Q: What surface of the target does the binder cover?

A: Mostly a sheet of strands and its neighbouring loops, bearing aromatic, aliphatic and charged side chains, on a YbjN domain-containing protein from Paracoccaceae. All structures and outcomes here are model predictions, untested by experiment.

Q: The target's sequence is: MPAGHTAAETLDAGDPGVVAAVMQGNGYRAELAYEADGQAYIGSATQGLNFEVDFYFCTGGRDCKLMAFLASFTLDEDVPVAMADTWNQEHIFGRAFLGQEPDRIYIDHVVLTEGGLTRENLAYVLSSWNNVIVEFADAIGYR

The starting 65-residue minibinder, our first baseline, is: MEEVLEFILEMVSDMDDYRKRSFEDMVMEMAELAGNPTDDELIEKGYKLAKKWGYKLKENLADYL

Computed backbone of the complex, before any changes:
């Protein structure tokens, strides 16, 4: 085990660069991009579906308290409110919601990063997200 | 807390009651997860959350950072 990483090799998951490196090591494209205020976020995709990882409540762009996986889909027709509600009643991973654009639906998953995550835990989160985003795209008729 | 929520709602375009309640609830949950943000921090994050969640911002907010 590396020196200074004794208990389950905890990662600084509040650092966008650390998270991006873990994603790359798990075979994901993970490109750092920057918000207008300079805060980093990650652009990525899996199985032809684009998503991002956003970081919130940070100090100096790091030590972020949480991160959110986020994807959105534009459908051929207006999205009924029931579509998001049905998904949420049937799933415990991946929260569906609507914005103001009538033909767009969102899915996200928030991870608390305070205290760090193990590399294995983050890899499991990534695997779970990979599965749910595909299931979601199928459920809403995007594919 | 209530006054901050009203200010954040003024930052986004008019929306129906369903979306308004959803936005308020989501912002409040993010604030709770983050601990005790100041009123200014909550307003700033509400602006960014609105953009990420597909809520249309009023044009006078283009200068907000």
């Amino acid at each position: 085990m590396p020196a200074g990483h004794t208990a389950a090799e905890t990662l600084d998951a509040g650092d966008p660069g650390v998270v991006a490196a873990v994603m790359q090591g798990n075979g994901y494209r993970a490109e750092l991009a920057y918000e207008a205020d300079g805060q980093a976020y990650i652009g990525s995709a899996t199985q032809g579906l684009n998503f991002e990882v956003d970081f919130y409540f940070c100090t100096g762009g790091r030590d972020c308290k949480l991160m959110a996986f986020l994807a959105s889909f534009t459908l051929d027709e207006d999205v009924p409110v029931a579509m998001a509600d049905t998904w949420n009643q049937e799933h415990i991973f991946g929260r569906a919601f609507l914005g103001q654009e009538p033909d767009r639906i969102y899915i996200d998953h928030v991870v608390l990063t305070e205290g760090g995550l193990t590399r294995e835990n983050l890899a499991y989160v990534l695997s779970s997200w990979n599965n749910v985003i595909v299931e979601f795209a199928d459920a809403i008729g995007y594919r | 807390m209530e006054e901050v929520l009203e200010f954040i709602l003024e930052m986004v375009s008019d929306m129906d009651d369903y979306r308004k309640r959803s936005f308020e609830d989501m912002v409040m949950e993010m604030a709770e997860l983050a601990g005790n943000p100041t009123d200014d921090e909550l307003i700033e994050k509400g602006y960014k959350l609105a953009k990420k969640w597909g809520y249309k911002l009023k044009e006078n907010l283009a200068d907000y950072l």

The first round puts valine in place of binder Leu49, which rests against target Tyr56. Is the predicted binding better, worse or the same?

A: Worse, and the binder has no reliable placement. Valine may be too short to reach the ring.

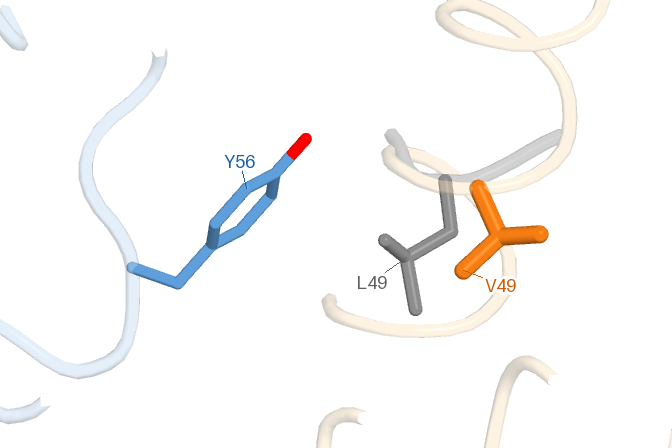
Valine in place of Leu49, overlaid on the earlier pose near Tyr56, with old side chains gray, new ones orange and target residues blue. The close-ups each come from a single predicted structure, whose polar contacts are dashed; the text follows the consensus of the predictions, so the two can differ.

Q: Next come isoleucine in place of Met30, which touches target Tyr56 and Leu66, and isoleucine in place of Lys56, whose backbone hydrogen-bonds to target Gln100. Is this predicted to strengthen or weaken binding?

A: Weaken it, leaving the pose uncertain. Isoleucine may fit less readily than flexible methionine, but either change could be responsible.

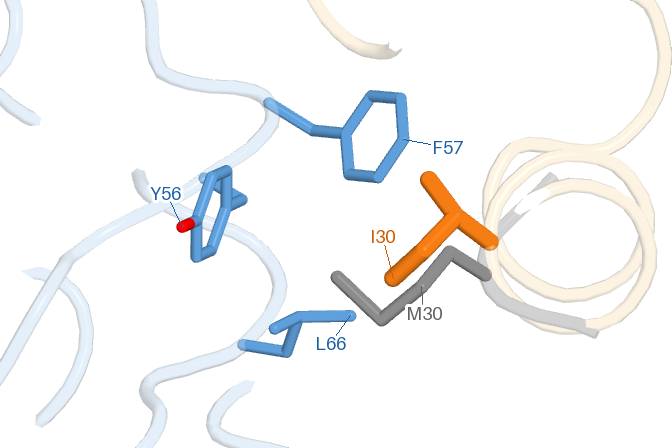
Isoleucine in place of Met30, with target Tyr56, Phe57 and Leu66.

Q: Binder Lys52 forms salt bridges with target Glu35, Glu52 and Asp54, while binder Tyr55 touches target Gln100. Consider arginine in place of Lys52 and histidine in place of Tyr55. Do they raise, lower or preserve predicted binding?

A: They lower it sharply, and no dependable pose emerges. Arginine keeps the charge, so its bulk or the smaller ring at 55 may be the trouble.

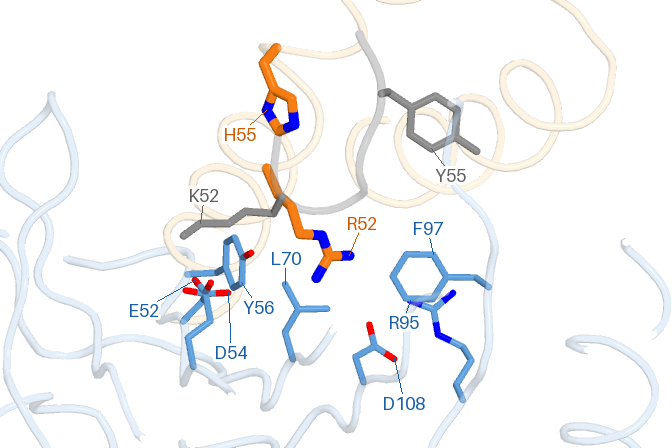
Arginine in place of Lys52 and histidine in place of Tyr55, overlaid on the earlier pose near target Glu52, Asp54 and Phe97.

Q: Tell me what alanine in place of Leu49 and phenylalanine in place of Lys52, at those same contacts, do to predicted affinity.

A: They lower it greatly, with no settled pose. Plausibly, alanine leaves target Tyr56 uncovered and phenylalanine leaves the acids without a partner.

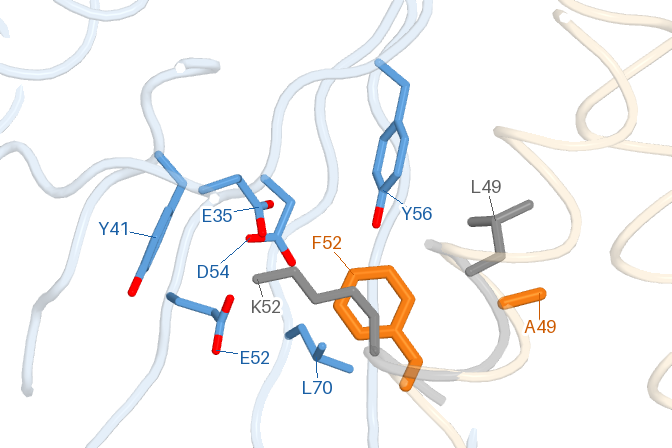
Alanine in place of Leu49 and phenylalanine in place of Lys52, overlaid on the earlier pose near target Glu52, Asp54 and Tyr56.

Q: Binder Glu44 sits near the like charge of target Asp37. Would lysine in place of Glu44, with arginine in place of the salt-bridging Lys52, be expected to raise or lower binding?

A: Lower it, most likely, and the placement is doubtful. Removing a repulsion should help, so suspicion falls on arginine's fit among the acids.

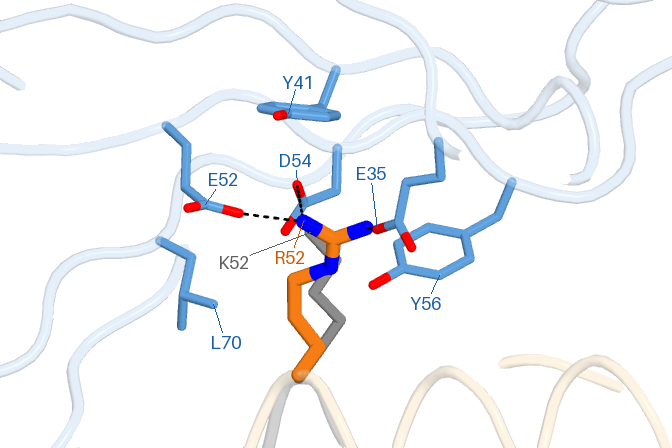
Arginine in place of Lys52, with target Glu35, Glu52 and Asp54.

Q: Characterise the predicted effect of phenylalanine in place of Tyr18, which touches target Val81, and isoleucine in place of Leu49, beside target Tyr56.

A: Unfavourable: binding suffers, and the pose is unresolved. The lost hydroxyl could matter, as could branching close to the backbone at 49, which valine shares.

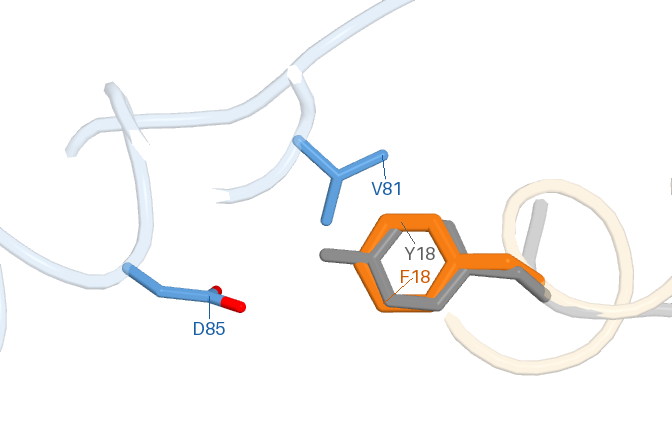
Phenylalanine in place of Tyr18, overlaid on the earlier pose near target Val81 and Asp85.

Q: Binder Lys45 lies against target Phe57, and Lys48 pairs with target Asp37. With phenylalanine in place of Lys45 and arginine in place of Lys48, is predicted binding better, worse or the same?

A: Far better, and this becomes the baseline. Phe45 contacts both target Tyr56 and Phe57, while Arg48 keeps the salt bridge and adds target Gln39 and Tyr56. Together they probably bury the aromatic patch more fully.

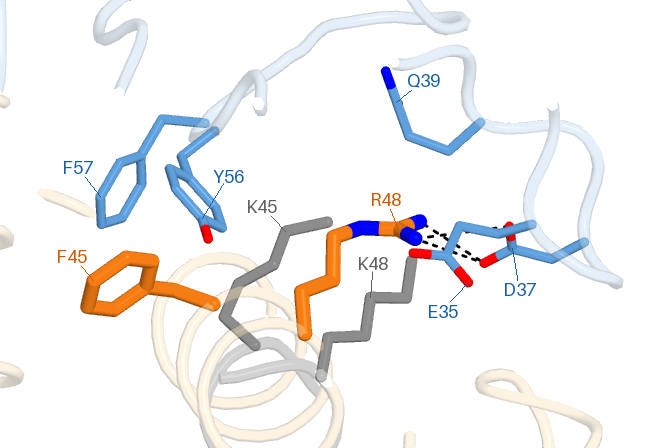
Phenylalanine in place of Lys45 and arginine in place of Lys48, with target Asp37, Gln39, Tyr56 and Phe57.

Q: Binder Trp53 touches target Phe97 and Gly99, and its backbone bonds to target Gln100 and Tyr106. Is arginine in place of Trp53 predicted to strengthen or weaken binding?

A: Strengthen it, so the change is kept. Arg53 still lies on Phe97, reaches target Leu70 and forms a salt bridge with target Asp108. That pairing seems to outweigh the nearby positive charge of target Arg95.

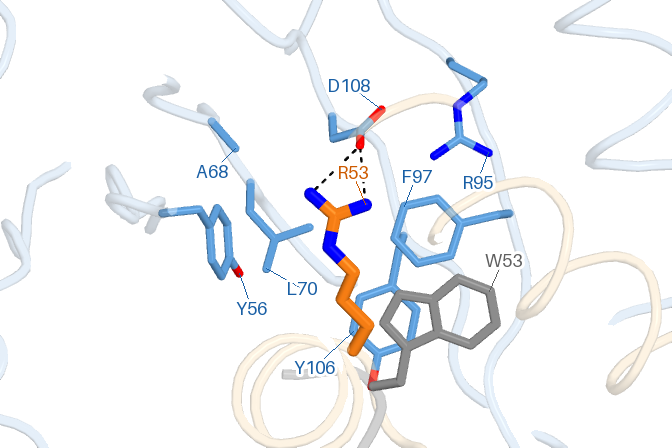
Arginine in place of Trp53, with target Leu70, Arg95, Phe97 and Asp108.

Q: Consider aspartate in place of Phe7, which has no lasting target contact, and leucine in place of Phe45, on target Tyr56 and Phe57. Do they raise, lower or preserve predicted binding?

A: They roughly preserve it, and the baseline stands. Asp7 also makes no lasting contact, and Leu45 touches both rings, suggesting that 45 need not be aromatic.

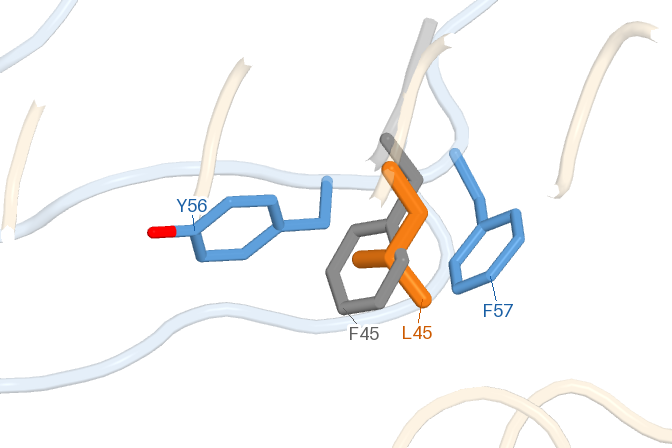
Leucine in place of Phe45, with target Tyr56 and Phe57.

Q: Tell me what glutamine in place of Phe45, on those rings, and glutamine in place of Lys52, bridging target Glu52 and Asp54, do to predicted affinity.

A: They lower it steeply. Gln45 retains both ring contacts and bonds to Phe57's backbone, but Gln52 trades its salt bridges for a hydrogen bond to target Glu35. The lost charge is the likelier cause.

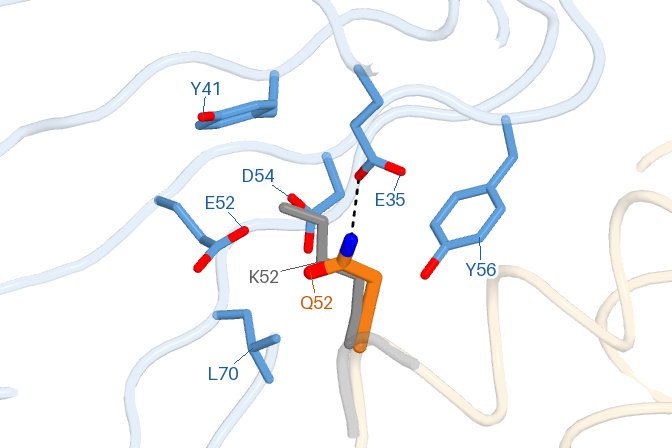
Glutamine in place of Lys52, with target Glu35, Glu52 and Asp54.

Q: Binder Asp14's backbone bonds to target Gln100, and Leu33 touches target Leu112. Would asparagine in place of Asp14 and isoleucine in place of Leu33 be expected to raise or lower binding?

A: Lower it, and by a lot. Ile33 adds target Leu66, while Asn14 and binder Ser13 and Arg19 lose contact with Gln100. These shifts don't readily explain so large a drop.

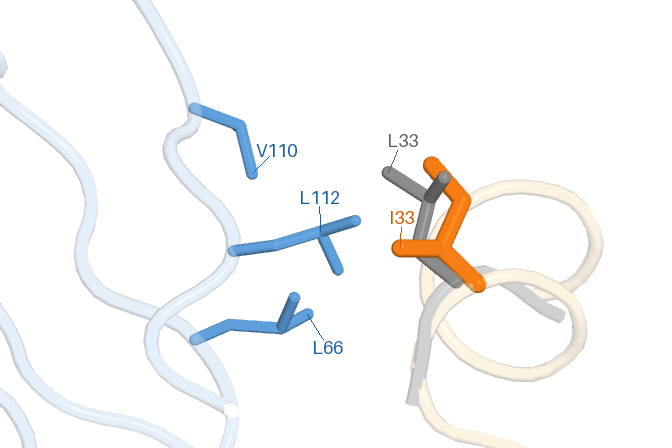
Isoleucine in place of Leu33, with target Leu66, Val110 and Leu112.

Q: Characterise the predicted effect of isoleucine in place of Phe45, on the two target rings, and arginine in place of Lys56, backbone-bonded to target Gln100.

A: Unfavourable: binding declines. Ile45 still touches both rings, but Arg56 holds no steady contact. Either the lost bond or isoleucine's shape might account for it.

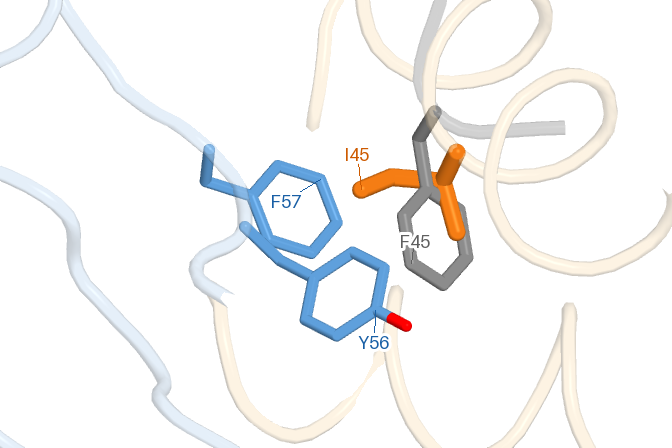
Isoleucine in place of Phe45, with target Tyr56 and Phe57.

Q: Binder Arg48 pairs with target Glu35 and Asp37, and Gly54's backbone bonds to target Gln100 and Tyr106. With glutamate in place of Arg48 and threonine in place of Gly54, is predicted binding better, worse or the same?

A: Worse. Glu48 faces Asp37 with a like charge, and Thr54 only grazes Gln100. Repulsion and lost hydrogen bonds may both contribute.

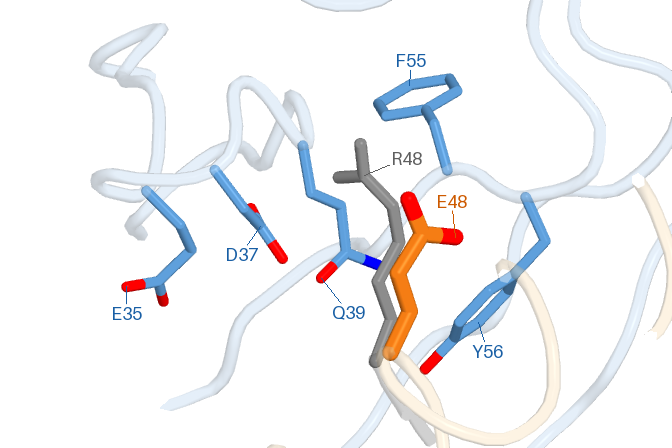
Glutamate in place of Arg48, with target Glu35, Asp37, Gln39 and Tyr56.

Q: Is arginine in place of Met26, which touches target Phe97, together with leucine in place of Phe45, on target Tyr56 and Phe57, predicted to strengthen or weaken binding?

A: Strengthen it, and both changes enter the baseline. Arg26 forms a salt bridge with target Asp108 despite lying against target Arg95, and Leu45 keeps both rings. Leucine's earlier pairing was neutral, which points to Arg26 without isolating it.

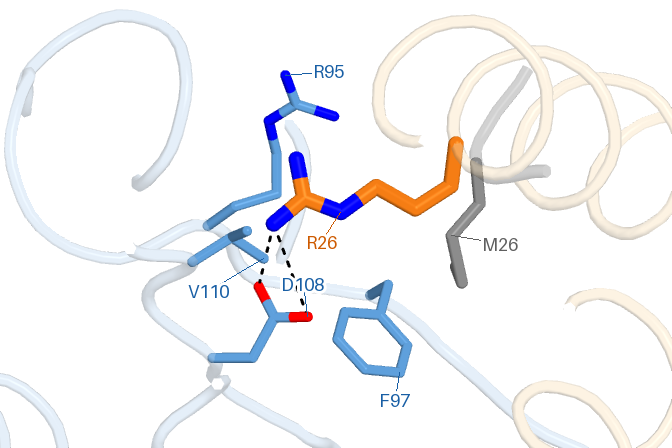
Arginine in place of Met26, with target Arg95, Phe97 and Asp108.

Q: Binder Tyr18 now touches target Val81 and Leu98 and hydrogen-bonds to target Asp85, while Gly54 brushes target Gln100 and Tyr106. Consider leucine in place of Tyr18 and tyrosine in place of Gly54. Do they raise, lower or preserve predicted binding?

A: They lower it heavily. Leu18 keeps only Val81, and Tyr54 leans on Gln100. The missing hydroxyl may hurt, and the binder's loop may need glycine's flexibility.

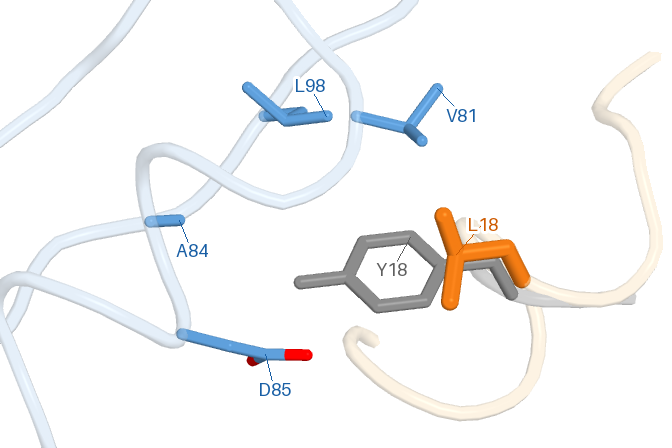
Leucine in place of Tyr18, with target Val81, Asp85 and Leu98.

Q: Tell me what isoleucine in place of Ala34, which touches target Phe57, does to predicted affinity.

A: It leaves it about unchanged, so alanine stays. Ile34 adds target Lys65 and Leu66, but binder Pro37 loses Phe57. There seems to be room here, with little reward for filling it.

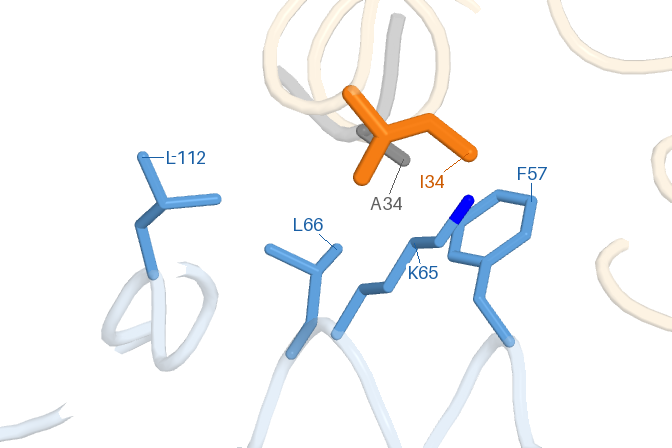
Isoleucine in place of Ala34, with target Phe57, Lys65 and Leu66.

Q: Binder Glu29 pairs with target Arg95, and Tyr55 lies over target Gly99 and Gln100. Would glutamine in place of Glu29 and asparagine in place of Tyr55 be expected to raise or lower binding?

A: Lower it substantially, most likely. Gln29 reduces the salt bridge to a hydrogen bond, and Asn55 makes no stable contact. Either loss could matter.

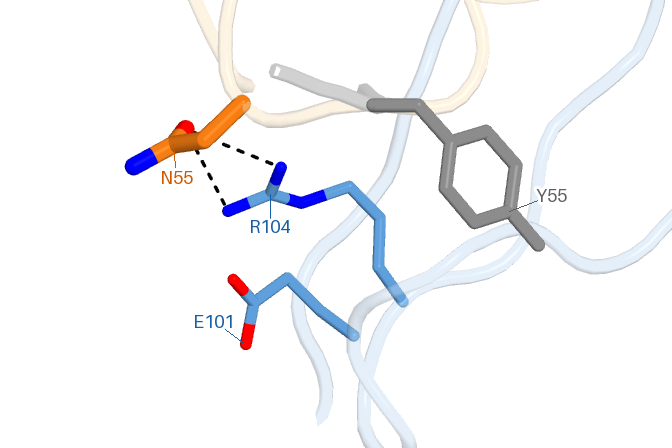
Asparagine in place of Tyr55, with the old binder overlaid on the new pose near target Glu101 and Arg104.

Q: Characterise the predicted effect of lysine in place of Arg48, paired with target Asp37, and aspartate in place of Lys52, paired with target Glu35, Glu52 and Asp54.

A: Unfavourable: binding weakens. Lys48 loses its salt bridge but bonds to target Phe55's backbone. Asp52 bonds to target Tyr56 yet sits beside Glu52 and Asp54, which probably repel it.

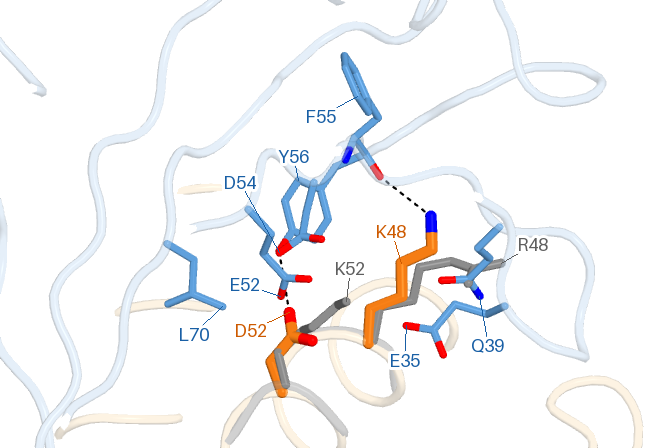
Lysine in place of Arg48 and aspartate in place of Lys52, with target Glu52, Asp54, Phe55 and Tyr56.

Q: Which design is best overall?

A: The one with arginine in place of Met26, Lys48 and Trp53, and leucine in place of Lys45. It has a confidently modelled interface and is predicted to bind far better than the start.

Its sequence is: MEEVLEFILEMVSDMDDYRKRSFEDRVMEMAELAGNPTDDELIELGYRLAKKRGYKLKENLADYL

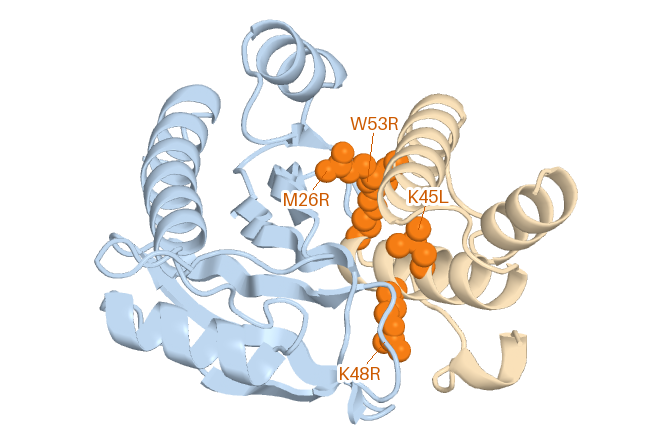
The final complex, with the target pale blue, the binder pale orange and side chains differing from the start as orange spheres.

Q: What does this target want from a binder?

A: The predictions favour hydrophobic cover for target Tyr56, Phe57, Leu66 and Leu112, supplied by binder Met30, Leu33, Leu49 and leucine or phenylalanine at 45. Around that, they favour complementary charges: Lys52 among target Glu35, Glu52 and Asp54, Arg48 by target Asp37, Arg26 by target Asp108, and Glu29 by target Arg95. Arginine suits 53, over target Phe97, though it no longer pairs with Asp108 in the best design. Tyr18 reaches target Asp85, while Gly54 and Tyr55 lie by the target's Gln100 loop.

They disfavour shortening Leu49 and, less certainly because those changes came in pairs, replacing Lys52, putting an acid at 48, enlarging Gly54 or giving up either tyrosine.